Researcher: What surface does this minibinder cover on its target, a four helix bundle protein from Flavobacteriaceae?

Target sequence: MYTFSFEKLEVWQNSRMFILDIYKLTSKFPSNELFGITSQIKRSSSSIATNIAEGTSRNTNKDKAHFLTISYSSAMETLNNLIISKDLKHLSENE

Starting binder: MSEEEILEKLEEIIEELEELFEEFVEDDDEEAEEIVATEFKKAEDPKELKEILKTAVAKLRDKPGAIVAIVRNLVKGFKKFVEEYKQ

This is the structural model for those sequences.
Amino acid sequence: MYTFSFEKLEVWQNSRMFILDIYKLTSKFPSNELFGITSQIKRSSSSIATNIAEGTSRNTNKDKAHFLTISYSSAMETLNNLIISKDLKHLSENE
Amino acid sequence: MSEEEILEKLEEIIEELEELFEEFVEDDDEEAEEIVATEFKKAEDPKELKEILKTAVAKLRDKPGAIVAIVRNLVKGFKKFVEEYKQ
Repeated sequence: MYTFSFEKLEVWQNSRMFILDIYKLTSKFPSNELFGITSQIKRSSSSIATNIAEGTSRNTNKDKAHFLTISYSSAMETLNNLIISKDLKHLSENE
Repeated sequence: MSEEEILEKLEEIIEELEELFEEFVEDDDEEAEEIVATEFKKAEDPKELKEILKTAVAKLRDKPGAIVAIVRNLVKGFKKFVEEYKQ
């Protein structure tokens, strides 16, 4: 059972795959966003997985909670950037 | 992959993070829950969720139970905006 390694955690595995999905999604974005919204959304989505791994490797529940809170903040940033991407018309209504 | 599929995956990740928080942090602070839920209900768009998170964390940062309340209410806020976004 997956209890002591972040690589065994379903949430980490899903967050890793999500990064790949973000890379596929942003490949459609105009190249003038390479260092703009594209960079920001890739960064925030990657931070989700990074902070899950960091938090689960900590010894105290306070440290674990701290890093998992950062993962949540990164997930909210990712949502915000997806909405901005739609507002900027980089995403169609069907994407 | 579609925009809706991406948001559904992000929602799933957020829900799994809530479950993981509950393994590590006891959820027993009813006052923190009320404060956080009230602040998150004020959000009218997803941009506000980030600022509400900052405010809640600053007010409640030394209360481990408050972190679970913040996470639970982020999941509710996220689901609300995903449904609105799909329209």

Modeller: A long helical face, with hydrophobic side chains down the middle and charges around the rim. The binder's first helix lies across target F18, A75, Y72 and L68, while its third and fourth helices cover target M76, L79 and I83. All structures and binding outcomes here are computed, not measured.

Researcher: The first round makes the binder replacements E3R and E16V. What do they do to affinity?

Modeller: They are predicted to reduce it. In the first helix, binder E3 forms a salt bridge with target K86, and binder E16 hydrogen bonds to target N14. Arginine might repel that lysine, but the variant has no reliable placement to inspect. The starting sequence remains the working design.

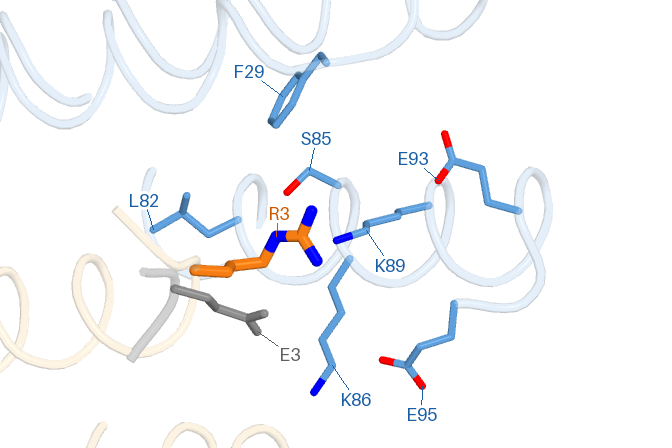
E3R near target K86 and E95, with the old side chain gray, the new one orange and target residues blue. Here and below, any dashes link polar atoms that lie close in one sampled model; the text counts only contacts that most of the models share.

Researcher: Would E3V with F21I be expected to raise or lower binding?

Modeller: Neither; predicted binding stays about the same. Valine gives up the salt bridge but still touches target L91. Further along the first helix, binder I21 keeps target L68 and loses A65. These losses seem tolerable together, and the working design is unchanged.

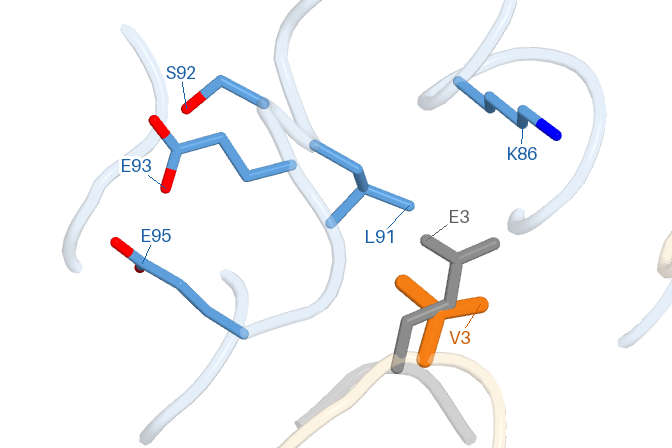
E3V beside target K86, L91 and E95.

Researcher: Is the interaction likely to be reinforced by E3L and V25F?

Modeller: Yes, greatly, in the prediction. Leucine trades the salt bridge for packing against target L82 and K86. In the loop after the first helix, binder V25 only grazes target N61 and A65, whereas phenylalanine rests against both. Better nonpolar coverage at either end of the helix could explain the gain, though the two effects cannot be separated. Both replacements enter the working design.

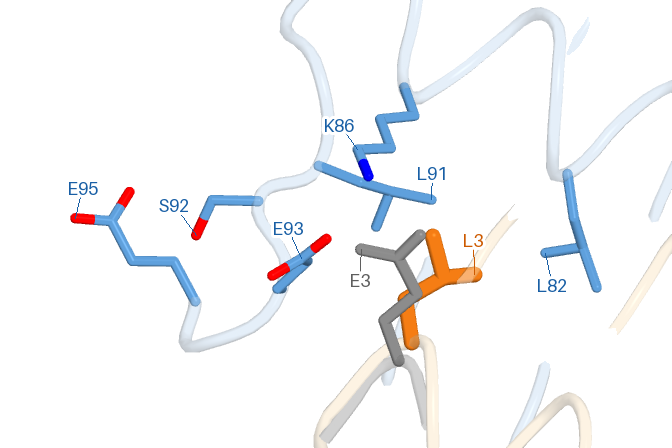
E3L among target L82, K86 and L91.

Researcher: What do F25K and F78L do to affinity?

Modeller: Predicted affinity drops sharply. Lysine loses the ring's hold on target N61 and A65. In the fourth helix, binder L78 still meets target M76 and L79, but with a smaller side chain. Either aromatic ring could be missed, and both stay in the working design.

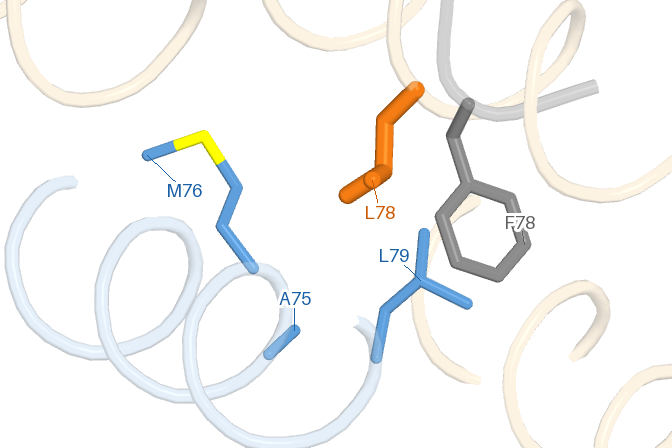
F78L opposite target A75, M76 and L79.

Researcher: Relative to the working design, would L20G and F78I raise or lower binding?

Modeller: Lower it greatly, the prediction says, so neither is kept. Binder L20 normally covers target L68, and binder F78 covers target M76 and L79. The new contacts are too uncertain to describe, although glycine removes a side chain and could loosen the first helix.

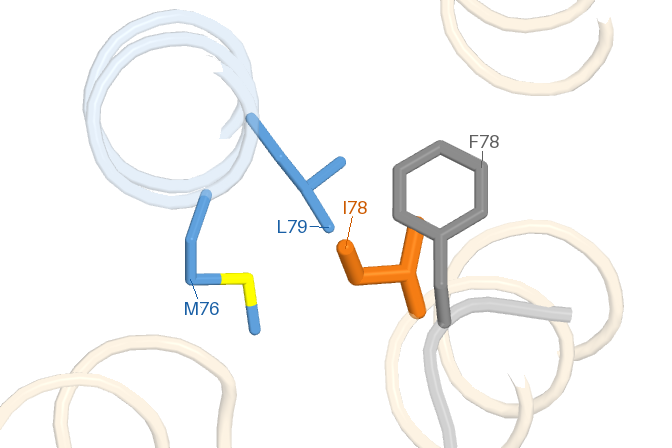
F78I with target M76 and L79.

Researcher: Are L20A and I67V likely to reinforce the interaction?

Modeller: No, they are expected to undermine it badly and are dropped. Alanine no longer reaches target L68, while valine in the fourth helix gains a contact with target A65 that isoleucine lacks in the working design. Alanine suits helices, so lost packing is a plausible cause, though the valine may contribute.

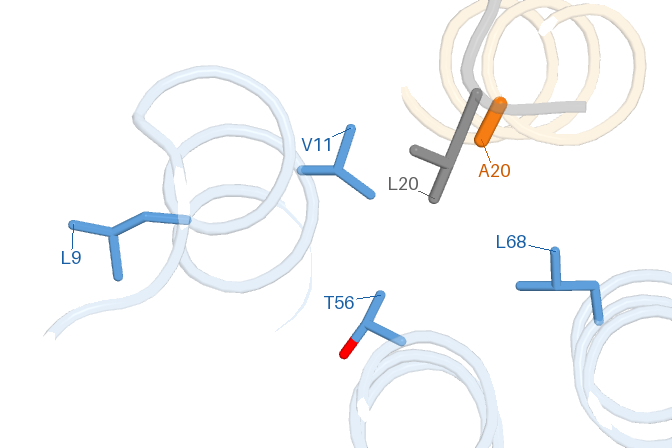
L20A near target V11, T56 and L68.

Researcher: How do L3W and V71L affect affinity?

Modeller: They reduce modelled affinity. Tryptophan keeps target L82 and K86 and adds I83 and L91, while binder position 71, in the fourth helix, touches target Y72 either way. Binder K50 loses target S73, but the contacts offer no clear explanation. The working design stands.

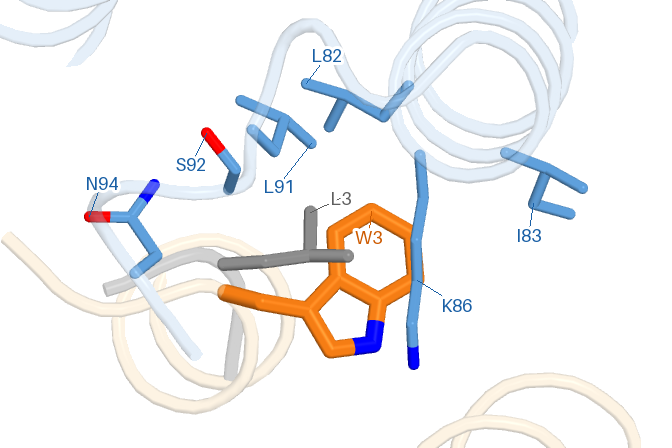
W3 from L3W among target L82, I83, K86 and L91.

Researcher: Should L3I with V57D raise or lower binding?

Modeller: Lower it, by prediction, so the pair is set aside. Isoleucine keeps leucine's partners and adds target L91. In the third helix, aspartate presses against target T69, which valine only brushes. Partly burying a charge may cost more than that contact returns.

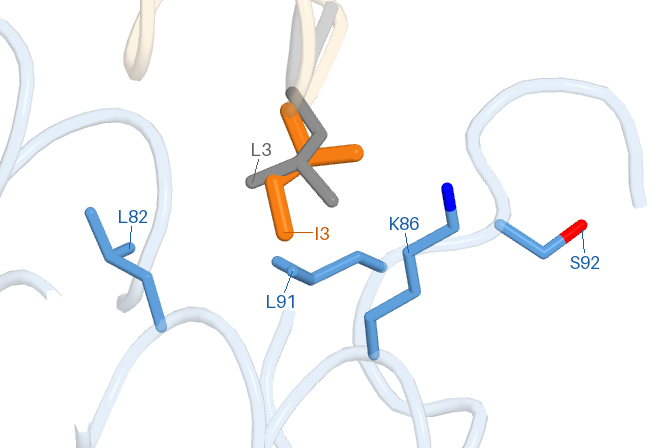
I3 from L3I beside target L82, K86 and L91.

Researcher: Would L3T and F25N reinforce the interaction?

Modeller: No, the computed interaction is far weaker. Threonine touches target L91 in place of L82 and K86, and asparagine makes no lasting contact where phenylalanine meets target N61 and A65. Smaller, polar side chains seem a poor match for at least one of these patches. Neither carries forward.

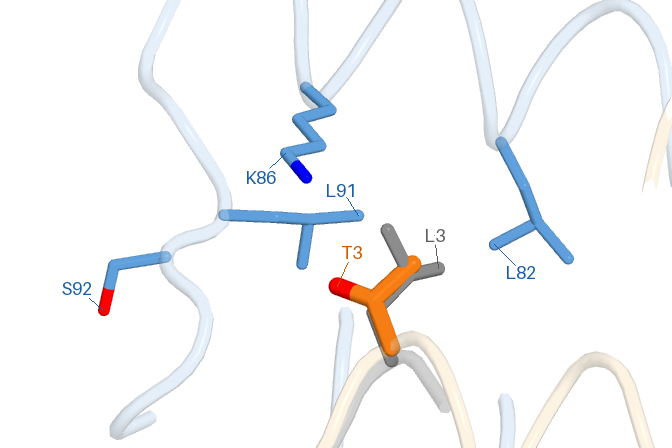
L3T near target L82, K86 and L91.

Researcher: What happens to affinity with M1G and L53V?

Modeller: It is predicted to fall steeply. Glycine removes the binder's N-terminal contact with target D21. In the third helix, binder L53 lies against target Y72 and S73, whereas the shorter valine scarcely reaches S73. Side chain reach may matter at either site, and the working design keeps both originals.

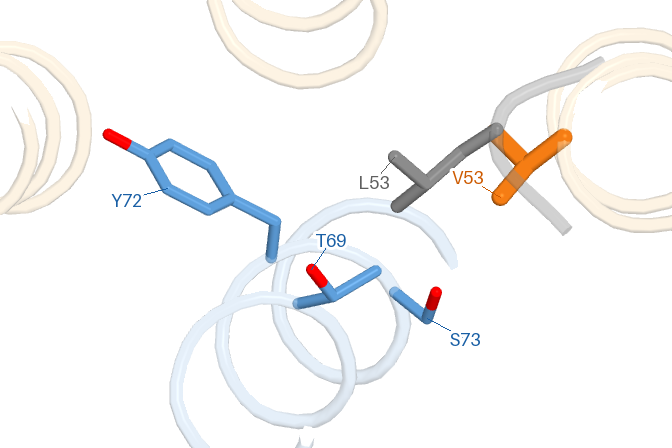
L53V facing target T69, Y72 and S73.

Researcher: Would F24D and P46Y be expected to raise or lower binding?

Modeller: A large decrease is expected, so both are discarded. Binder F24, in the loop, covers target T56, K64 and L68, and binder P46, in the third helix, meets target L79, N80 and I83. Aspartate could spoil nonpolar packing and tyrosine could crowd its site, but without a dependable structure these are guesses.

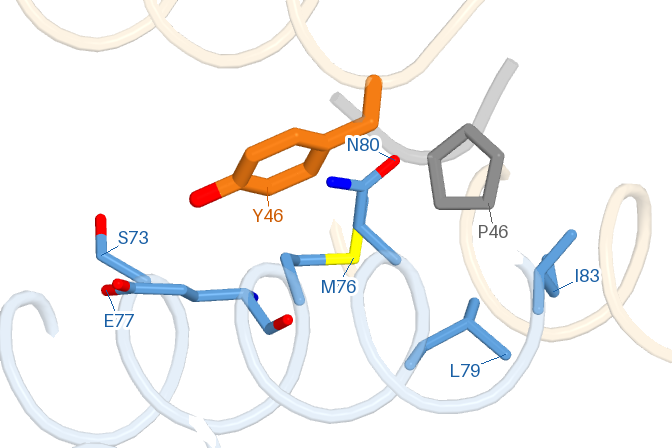
P46Y with target L79, N80 and I83.

Researcher: Is the interaction likely to gain from E16S and K50N?

Modeller: No, it is predicted to stay much as it is. Serine ends an unfavorable approach to the like charge of target E10, but loses the hydrogen bond to target N14. Asparagine, in the third helix, exchanges a salt bridge with target E77 for a hydrogen bond to S73 and contact with M76. These trades may balance, and the working design is unchanged.

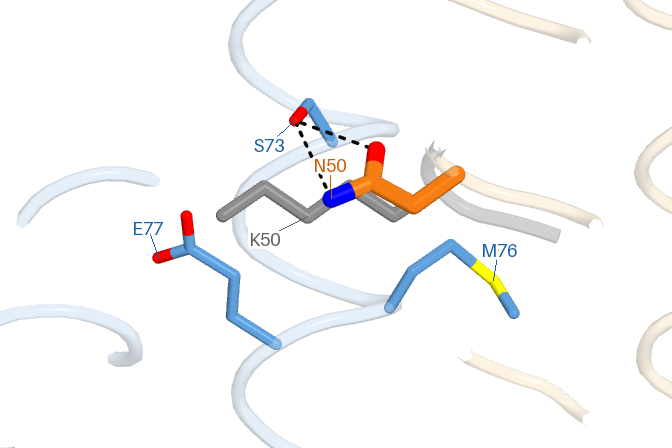
K50N beside target S73, M76 and E77.

Researcher: What do I13Q and K54P do to affinity?

Modeller: They cut predicted affinity severely and are not kept. Binder I13, midway along the first helix, sits against target N14, S15 and F18, while binder K54 has no consistent target partner. The variant's placement is uncertain. Glutamine may suit that patch poorly, or proline may disrupt the third helix.

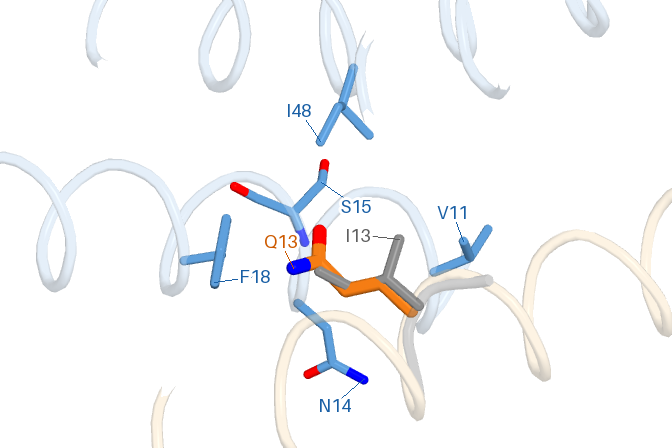
I13Q near target N14, S15 and F18.

Researcher: Would L49I with Y85R raise or lower binding?

Modeller: Lower it substantially, as modelled. Binder position 49, in the third helix, retains target M76. In the fourth, tyrosine lies against target I83 and K86; arginine keeps I83 but brings a positive charge close to that lysine. Binder P46 also loses its target contacts. Repulsion and lost packing could both contribute, and the pair is rejected.

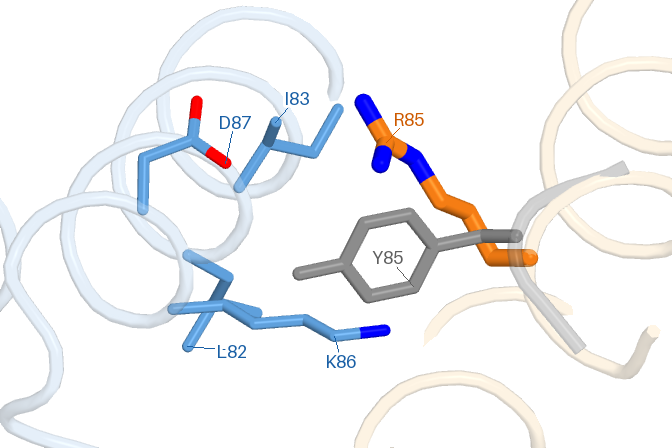
Y85R beside target I83, K86 and D87.

Researcher: Are L49Y and V75M likely to reinforce the interaction?

Modeller: No, they are predicted to weaken it greatly. Tyrosine still touches target M76, but methionine in the fourth helix loses valine's contact with target Y72. Binder F81 picks up target L79 and I83, perhaps because the larger side chains shift the helices. The working design stays.

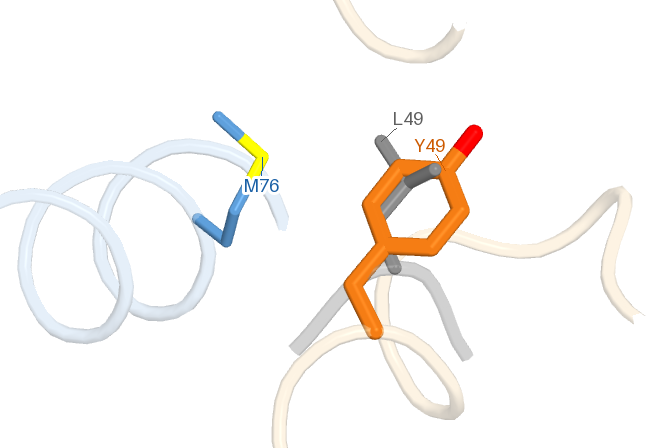
L49Y next to target M76.

Researcher: How does affinity respond to I13T and V75I?

Modeller: Computed affinity falls a long way, so neither is adopted. The original residues touch target N14, S15 and F18, and target Y72, respectively, and no trustworthy arrangement emerges for their replacements. Threonine offers less nonpolar surface and isoleucine needs more room; either might be responsible.

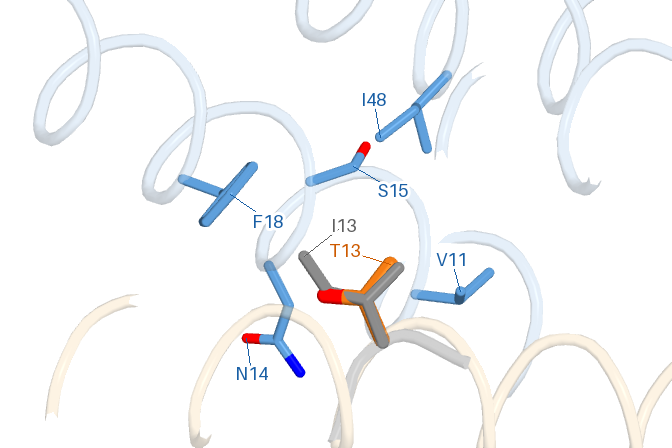
I13T with target N14, S15 and F18.

Researcher: Relative to the working design, would I14V and Y85I raise or lower binding?

Modeller: Raise it, according to the prediction, and both are kept. In the first helix, valine loses target A75 but preserves the packing and backbone hydrogen bond with target Y72. Binder I85 keeps target I83 and now meets K86 through a backbone hydrogen bond, while binder I6 regains target L82. The helices may settle more comfortably, but neither replacement can take the credit alone.

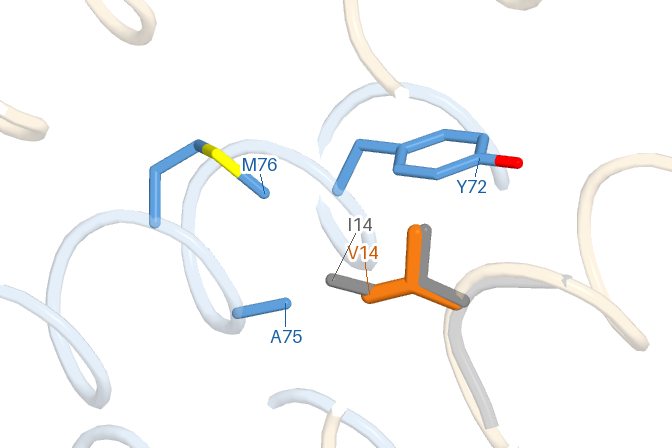
I14V beside target Y72, A75 and M76.

Researcher: Which design is best overall?

Modeller: The one carrying E3L, I14V, V25F and Y85I. Its interface is modelled with confidence, and its predicted binding is far better than the starting binder's.

Final sequence: MSLEEILEKLEEIVEELEELFEEFFEDDDEEAEEIVATEFKKAEDPKELKEILKTAVAKLRDKPGAIVAIVRNLVKGFKKFVEEIKQ

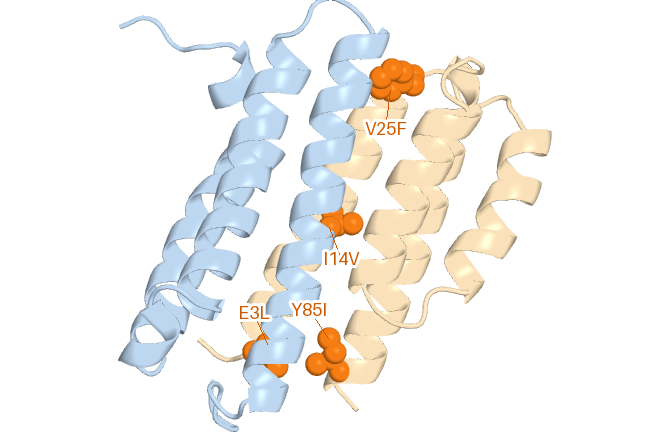
The final complex, with the target pale blue, the binder pale orange and side chains that differ from the start as orange spheres.

Researcher: What does this target want from a binder?

Modeller: The predictions favor a long, closely fitted hydrophobic face. Binder I6, L10 and I13 cover target F18. Binder V14, L17, L53, V71, L74 and V75 surround target Y72, and binder F78 spans target M76 and L79. At one end, the favored binder has leucine at 3 and isoleucine at 85, both beside target K86. At the other, it has aromatic rings at 24 and 25, over target N61, K64, A65 and L68. The polar contacts from binder positions 16 and 50 appear more negotiable.

Because replacements come in pairs, lessons about single positions are inferences. Still, the predictions argue against positive charge near target K86, charged or polar substitutes at binder 13, 24 and 25, smaller side chains at 20, 53 and 78, and new glycines or prolines within helices. Extra bulk is no sure remedy: pairs that enlarge binder 71 or 75 all fare worse, so valine remains the favored fit there against target Y72.